Minibinder design against a Fibrisoma montanum AbiEii/AbiGii toxin family protein

Target, a nucleotidyl transferase of this family: MYFVNIIRRICDTFNRNSVEYLLIGGTAMALHGYYRHTKTVDGAVVEKPDLDFWYRKTYTNYYNVLKALEELGLEVTQYKAEQSVDLDKAFFRFEFNDYTLDLLPEINLASKFWQATSRREVFGSGGVDIPFMGIEDLIENKKRIGRPKDIEDVENLQRLNDGV

Starting binder, 81 residues: QEPLTPVGAFVFHSSGGKDYFVDENNPPPTKDLSEEEVRELIRKADSKTEAFRALRENFRPGGDPSAAYDLVREILELFDY

Here is the predicted structure of the unmutated complex.
Amino acid sequence: MYFVNIIRRICDTFNRNSVEYLLIGGTAMALHGYYRHTKTVDGAVVEKPDLDFWYRKTYTNYYNVLKALEELGLEVTQYKAEQSVDLDKAFFRFEFNDYTLDLLPEINLASKFWQATSRREVFGSGGVDIPFMGIEDLIENKKRIGRPKDIEDVENLQRLNDGV
Amino acid sequence: QEPLTPVGAFVFHSSGGKDYFVDENNPPPTKDLSEEEVRELIRKADSKTEAFRALRENFRPGGDPSAAYDLVREILELFDY
């Protein structure tokens, strides 16, 4: 419940500030119906969820991201006045007790941001549009990373995609 | 609505031809490992959070943040892209 509310709040703020973005990673997989772990209540270690946002790498969009982050109360004022920013190197990670928020200018995918956007899905929650990466692009991204847990994700995502 | 209040932040950015690395949650490292030793810990991590923890606890960037950038890029390549 609380985590869904945080996603909705961040996306509502991004949308109101005209941010171009996609939810990616584990949250996007969950929106497709793939949940990586069964959590236990007997004291097993539970991995803190990540909110991974891929944002379009343009100057207009970057400053819209900064405006949205500032509206959320995050300390980014020092970046708003900068000029000659290298957008390839504009990475933000904010850590909270129960989740992390990552803002990425680029990911390991053959497609450009606009191509991934053309294949995106949108989840409606409480009147807020939540755009997330399409399943084929998620599969490609995980294959390119290639760690054992990513290969497991590929297998499960492929089953979901095949059963459509 | 209340502001989001993080307990830590890592920001990497480049402006005016200079690279910057900001770590607002700055506990002292427990070890002073070489860049390659930290990279090995990062490659063994099971999550992004564990990888950033390895970086924060084991690596002291010098006056040049470019060394920290290479390690952050490694984490991102392993987990996100």
């Amino acid at each position: 419940m609380y985590f869904v509310n945080i996603i909705r709040r961040i996306c509502d703020t991004f949308n109101r500030n005209s941010v171009e973005y996609l939810l990616i990673g584990g949250t996007a997989m969950a929106l497709h119906g793939y949940y990586r772990h069964t959590k236990t209540v007997d004291g097993a270690v539970v991995e803190k969820p990540d909110l991974d946002f891929w944002y379009r790498k343009t100057y207009t969009n970057y400053y819209n991201v900064l405006k949205a982050l500032e509206e959320l109360g995050l300390e980014v004022t020092q970046y708003k006045a900068e000029q000659s920013v290298d957008l390839d190197k504009a990475f933000f990670r904010f850590e909270f007790n129960d989740y992390t928020l990552d803002l990425l200018p680029e990911i390991n995918l053959a497609s450009k941001f606009w191509q991934a956007t053309s294949r995106r899905e949108v989840f409606g929650s409480g009147g807020v549009d939540i755009p997330f990466m399409g399943i084929e692009d998620l599969i490609e991204n995980k294959k390119r990373i290639g760690r054992p847990k990513d290969i497991e994700d590929v297998e499960n995502l492929q089953r979901l995609n095949d059963g459509v | 609505q209340e502001p989001l209040t993080p307990v830590g932040a890592f920001v990497f950015h480049s402006s005016g031809g200079k690279d910057y690395f900001v770590d607002e949650n700055n506990p002292p490292p427990t070890k002073d490992l070489s860049e390659e030793e930290v990279r090995e810990l990062i490659r063994k991590a099971d999550s992004k959070t564990e990888a950033f923890r390895a970086l924060r606890e084991n690596f002291r960037p010098g006056g040049d943040p470019s060394a920290a950038y290479d390690l952050v890029r490694e984490i991102l390549e392993l987990f996100d892209y």

The site centred on the target strand from Phe91 to Glu95, which paired with the binder's first strand. The binder's helices and tail reached target Asp52, Asp102, Leu104 and Arg147, and its N-terminus lay against target Arg9. All structures and binding effects here were computed rather than measured, and may be mistaken.

1. The first round made V11I/Y81F in the binder. Val11, in the first strand, had touched target Tyr79 and Phe92, and the terminal Tyr81 target Leu104, Glu106 and Ile107. Predicted binding improved, and this became the working design. Ile11 also reached target Phe94, while Phe81 traded Glu106 for Ile24 and hydrogen-bonded to Asn108 through its backbone. Both substitutions plausibly suited their nonpolar surroundings.

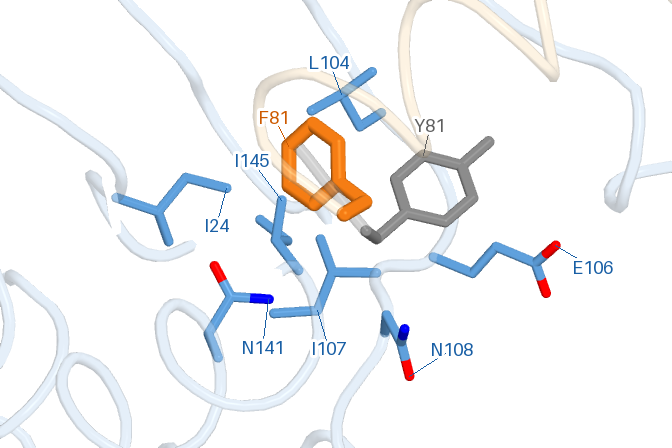
Y81F near target Ile24, Leu104 and Ile107, with the old side chain gray, the new one orange and target residues blue. In every panel, a dashed line is a polar contact in that particular model; the text follows the consensus of the predictions, so the two can differ.

2. H13I/V22Y replaced His13, which hydrogen-bonded to target Tyr62 and touched Tyr79, Glu82 and Val85, and second-strand Val22, which grazed target Tyr79. Predicted binding was unchanged, so the working design stayed. Ile13 added packing on target Ala90 and Phe92, perhaps offsetting its lost hydrogen bonds. Tyr22 remained peripheral.

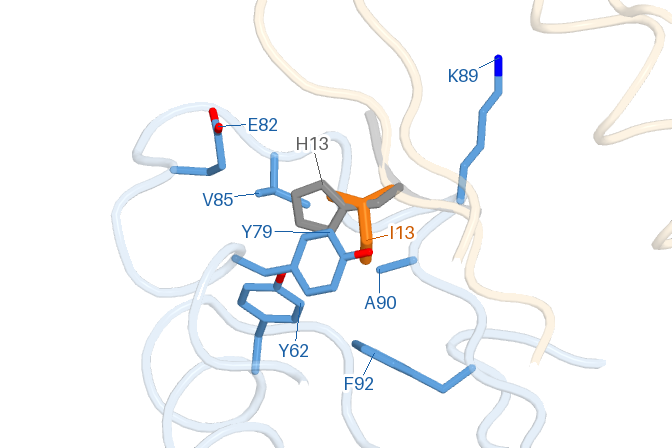
H13I among target Tyr62, Tyr79, Val85 and Phe92.

3. A45D/F79A altered two loop residues that met target Arg147, Ala45 through its backbone and Phe79 by packing. Predicted affinity fell sharply. Asp45 formed a salt bridge with target Lys149, but Ala79 had no lasting contact. The new charge pair apparently could not replace the links to Arg147.

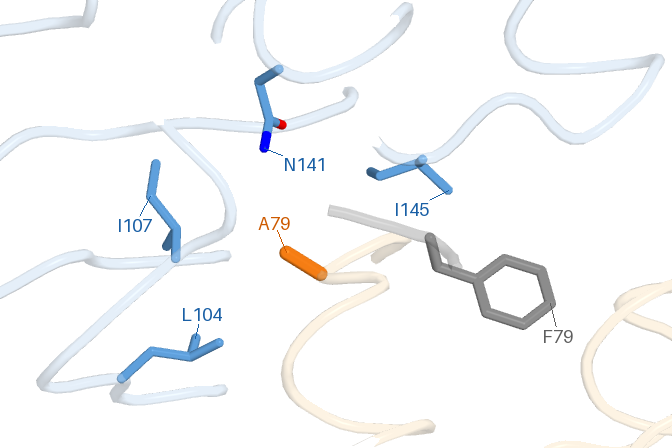
F79A near target Leu104, Ile107 and Ile145, with the old binder laid onto the new pose.

4. Next came K48R/V72L/E77R. Lys48, in the second helix, paired with target Asp52 and Asp102; in the third, Val72 touched target Phe91 and Glu77 brushed Ile145. The combination was expected to help and was carried forward. Arg48 added a salt bridge to target Asp50, its broad guanidinium group probably suiting the acidic cluster. Leu72 kept Phe91 and Arg77 stayed marginal, though no substitution was tested alone.

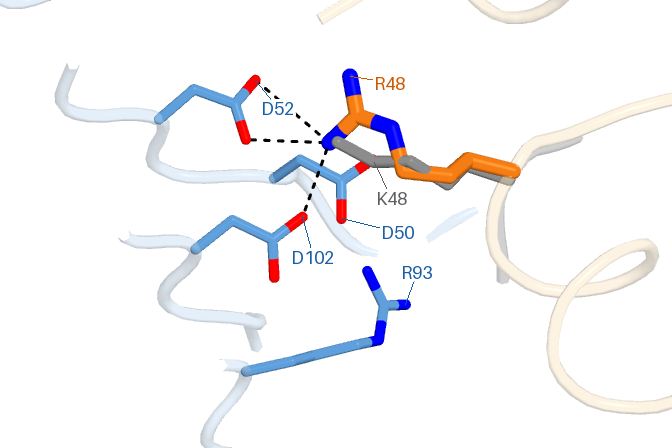
K48R with target Asp50, Asp52, Arg93 and Asp102.

5. F12V/L72Y involved two neighbours of target Phe91: Phe12 paired with its backbone and also touched Lys89, while Leu72 packed against it. Predicted binding was reduced. Both new side chains touched Phe91, but Val12 did not reach Lys89, and binder Phe10 lost its Phe91 packing. The changed sizes may have unsettled this cluster.

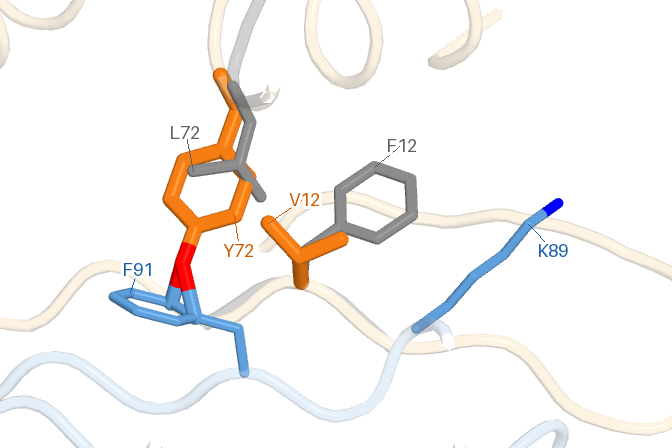
F12V/L72Y beside target Lys89 and Phe91.

6. In S15A/L76I, Ser15 had hydrogen-bonded to target Glu82 and touched Val85, and third-helix Leu76 had rested on target Phe91 and Leu104. Predicted affinity rose, and the working design took both substitutions. The packing partners stayed the same, and Ala15 gave up the hydrogen bond. Binder Tyr69 gained one to the target Asp88 backbone and binder Phe81 reached Phe91, suggesting a subtle resettling.

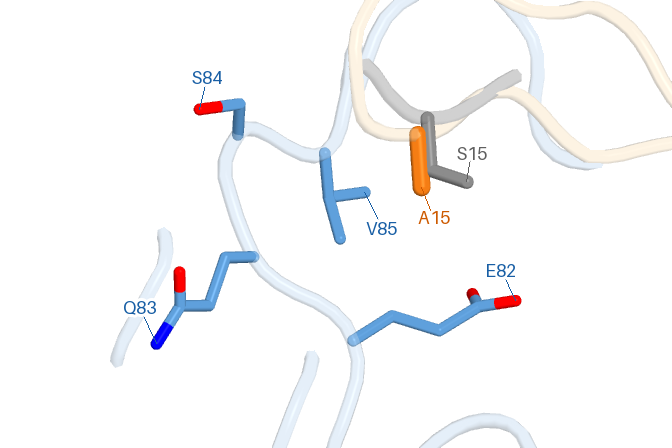
S15A beside target Glu82 and Val85.

7. F12L/V22T changed Phe12, then holding only its backbone pairing with target Phe91, and Val22, at the fringe of target Tyr79. The pair was expected to hurt. Both positions kept these contacts, but the new Tyr69 and Phe81 contacts from round 6 disappeared. As in round 5, the ring at binder position 12 may have supported its neighbours.

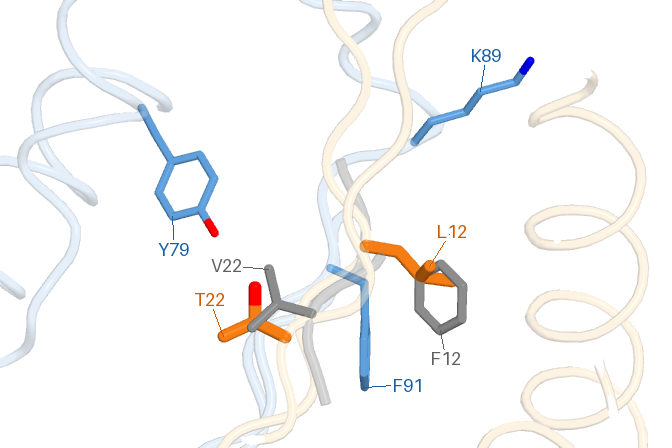
F12L/V22T with target Tyr79, Lys89 and Phe91.

8. V22Y/D46K combined the peripheral Val22 with loop residue Asp46, which had no stable target partner. Predicted binding held level, and the working design was retained. Tyr22 made no persistent contact and Lys46 only skimmed target Arg147 and Lys149, so both probably lay too far out to matter much.

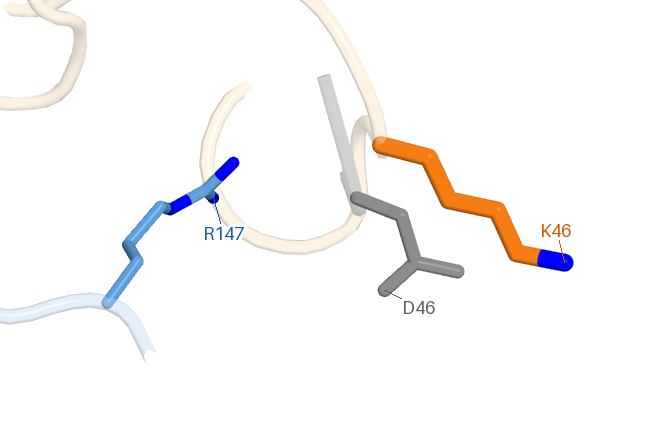
D46K near target Arg147.

9. I42Y/R43Q/I76T replaced first-helix Ile42 and Arg43, both just within reach of target Arg147, and Ile76, which sat on target Phe91 and Leu104. Predicted binding was greatly reduced. The complex could not be modelled reliably, leaving the new contacts unknown. A small polar threonine on that hydrophobic patch was one possible cause.

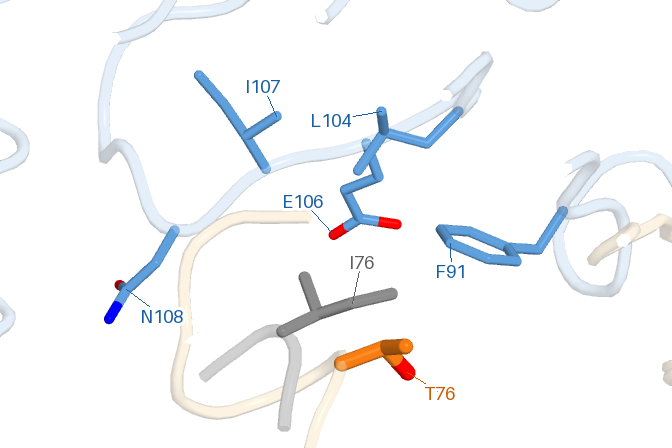
I76T near target Phe91 and Leu104, with the variant laid onto the earlier design's pose.

10. Before G8H/F52W, Gly8 paired with the backbone of target Glu95, and second-helix Phe52 packed against target Phe91 and Arg93. Predicted affinity fell. His8 kept the pairing and added packing on Glu95, but Trp52 held only Arg93. Binder Ile76 and Phe81 also lost packing, so the larger ring may have disturbed the hydrophobic patch.

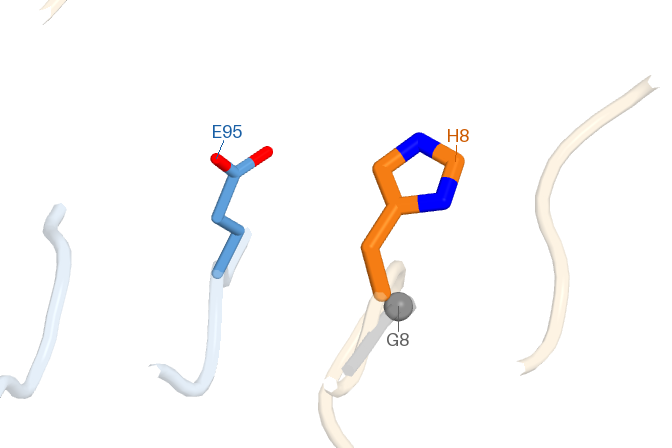
G8H beside target Glu95.

11. L4R/D80G/F81L changed both ends of the binder. Leu4 had nestled among target Arg9, Ile10, Leu72 and Phe96; Asp80 paired with target Lys142; and Phe81 touched target Gly25, Asp52, Phe91 and Leu104. These substitutions were expected to hurt badly. Arg4 only grazed its surroundings, Gly80 lost the salt bridge, and Leu81 shifted toward target Ile24 and Ile107. Weakened anchoring at both ends was the likely reason.

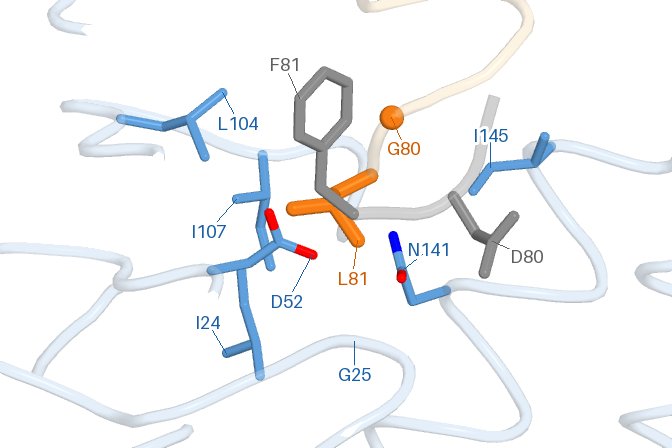
F81L/D80G near target Ile24, Asp52, Ile107 and Ile145.

12. F10L/Y69K removed two aromatics: first-strand Phe10, on target Phe91 and Arg93, and third-helix Tyr69, which touched target Lys89 and hydrogen-bonded to Asp88. Predicted binding was reduced. Leu10 no longer reached Phe91, while Lys69 lost the hydrogen bond and put a positive charge beside Lys89. Either could have contributed.

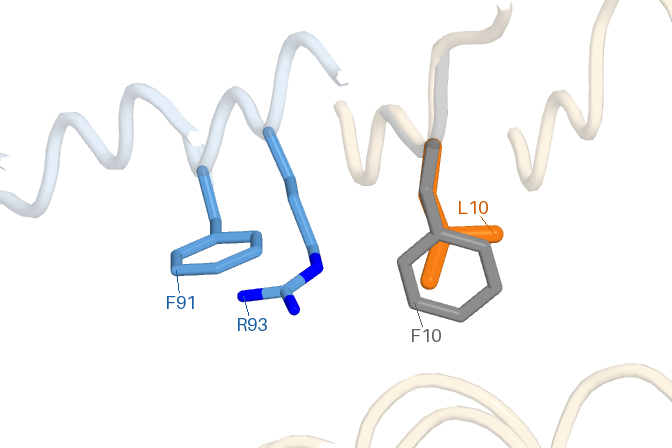
F10L with target Phe91 and Arg93.

13. With S14T/D80N, the residues replaced were Ser14, touching target Asp86 and Lys89, and Asp80, which paired with target Lys142 but lay near the like-charged Asp150. Predicted affinity dropped. Thr14 added packing on Asp86, and Asn80 hydrogen-bonded to both Lys142 and Asp150. The salt bridge may have been worth more than relief from the repulsion.

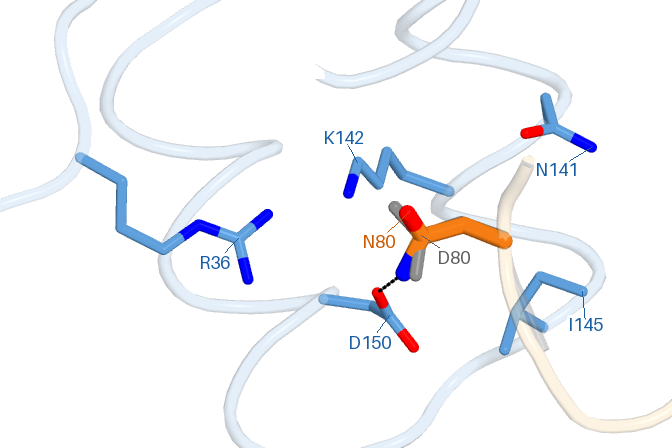
D80N with target Lys142 and Asp150.

14. F10Y/Y69E/F81M revisited three aromatics: Phe10 on target Phe91 and Arg93, Tyr69 on target Asp88 and Lys89, and Phe81 on target Gly25, Asp52, Phe91 and Leu104. Predicted binding suffered heavily. Tyr10 kept only Arg93, Met81 only Asp52, and Glu69 found no steady partner despite its charge being opposite to Lys89. The combined loss of packing probably explained the decline.

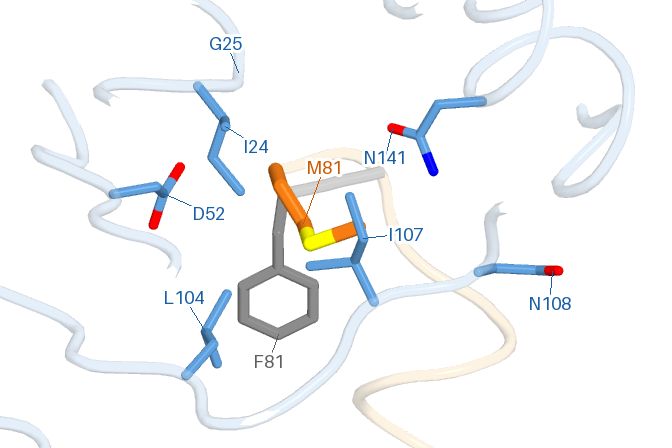
F81M near target Gly25, Asp52 and Leu104.

15. Q1R/A15L replaced Gln1, hydrogen-bonded to target Arg9, and Ala15, which touched target Glu82 and Val85. This was expected to hurt. Arg1 exchanged the hydrogen bond for a like-charge encounter. Leu15 additionally reached target Tyr79, but binder His13 lost its hydrogen bond to Glu82, so crowding was possible alongside the repulsion.

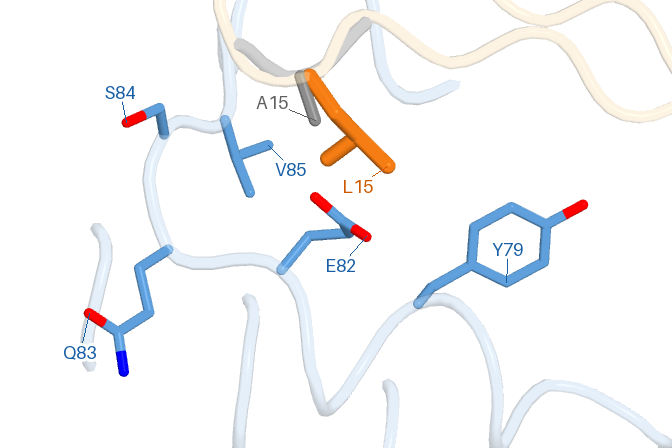
A15L with target Tyr79, Glu82 and Val85.

16. R43A/I76K changed Arg43, at the edge of target Arg147, and Ile76, packed against target Phe91 and Leu104. Predicted affinity fell. Ala43 had no regular partner, and Lys76 merely brushed target Glu106. As with threonine in round 9, a polar side chain seemed ill suited to this patch.

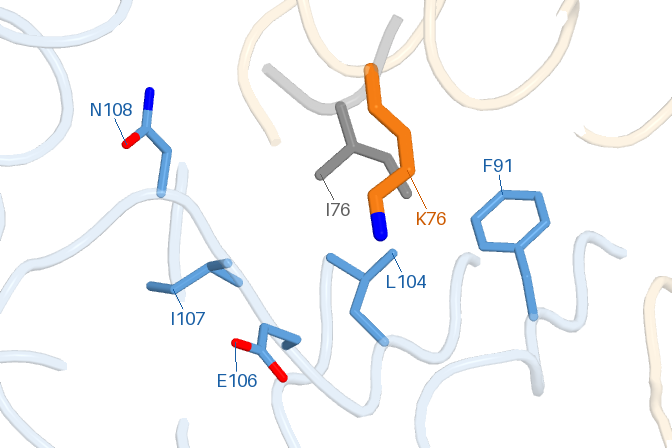
I76K near target Phe91, Leu104 and Glu106.

The best design overall came from round 6 and carried V11I/S15A/K48R/V72L/L76I/E77R/Y81F. Its predicted binding was greatly improved over the start, and its interface was modelled with confidence.

Final binder: QEPLTPVGAFIFHSAGGKDYFVDENNPPPTKDLSEEEVRELIRKADSRTEAFRALRENFRPGGDPSAAYDLLREIIRLFDF

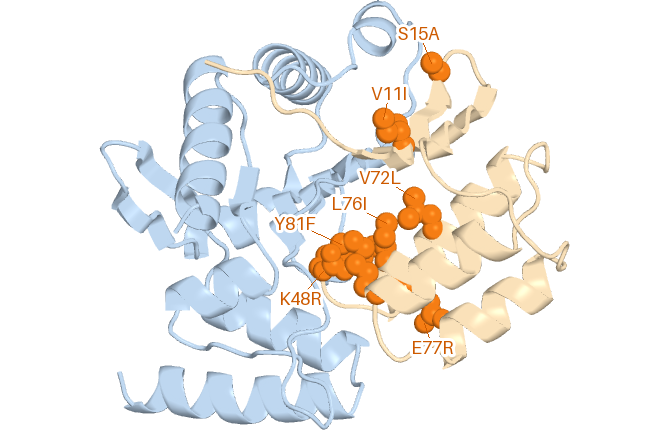
The whole final complex, with the target pale blue, the binder pale orange and side chains that differ from the start as orange spheres.

The predictions favored a binder strand paired with target Phe91 to Glu95 and supported by hydrophobic side chains: Phe10, Phe52, Leu72, Ile76 and Phe81 around target Phe91, Ile11 against target Phe92 and Phe94, and Leu4 by target Phe96. They also favored keeping binder Phe12, Tyr69 and Phe79, and a small residue at 15. The preferred charges were binder Arg48 at the target's aspartate cluster and Asp80 beside target Lys142, while binder positions 13, 22 and 46 appeared tolerant.

The changes to avoid, by these predictions, were polar residues at binder positions 4 and 76, loss of the aromatic rings, larger rings at 52 or 72, and positive charges facing target Arg9 or Lys89. Since every round combined substitutions, each single-position preference remained an inference.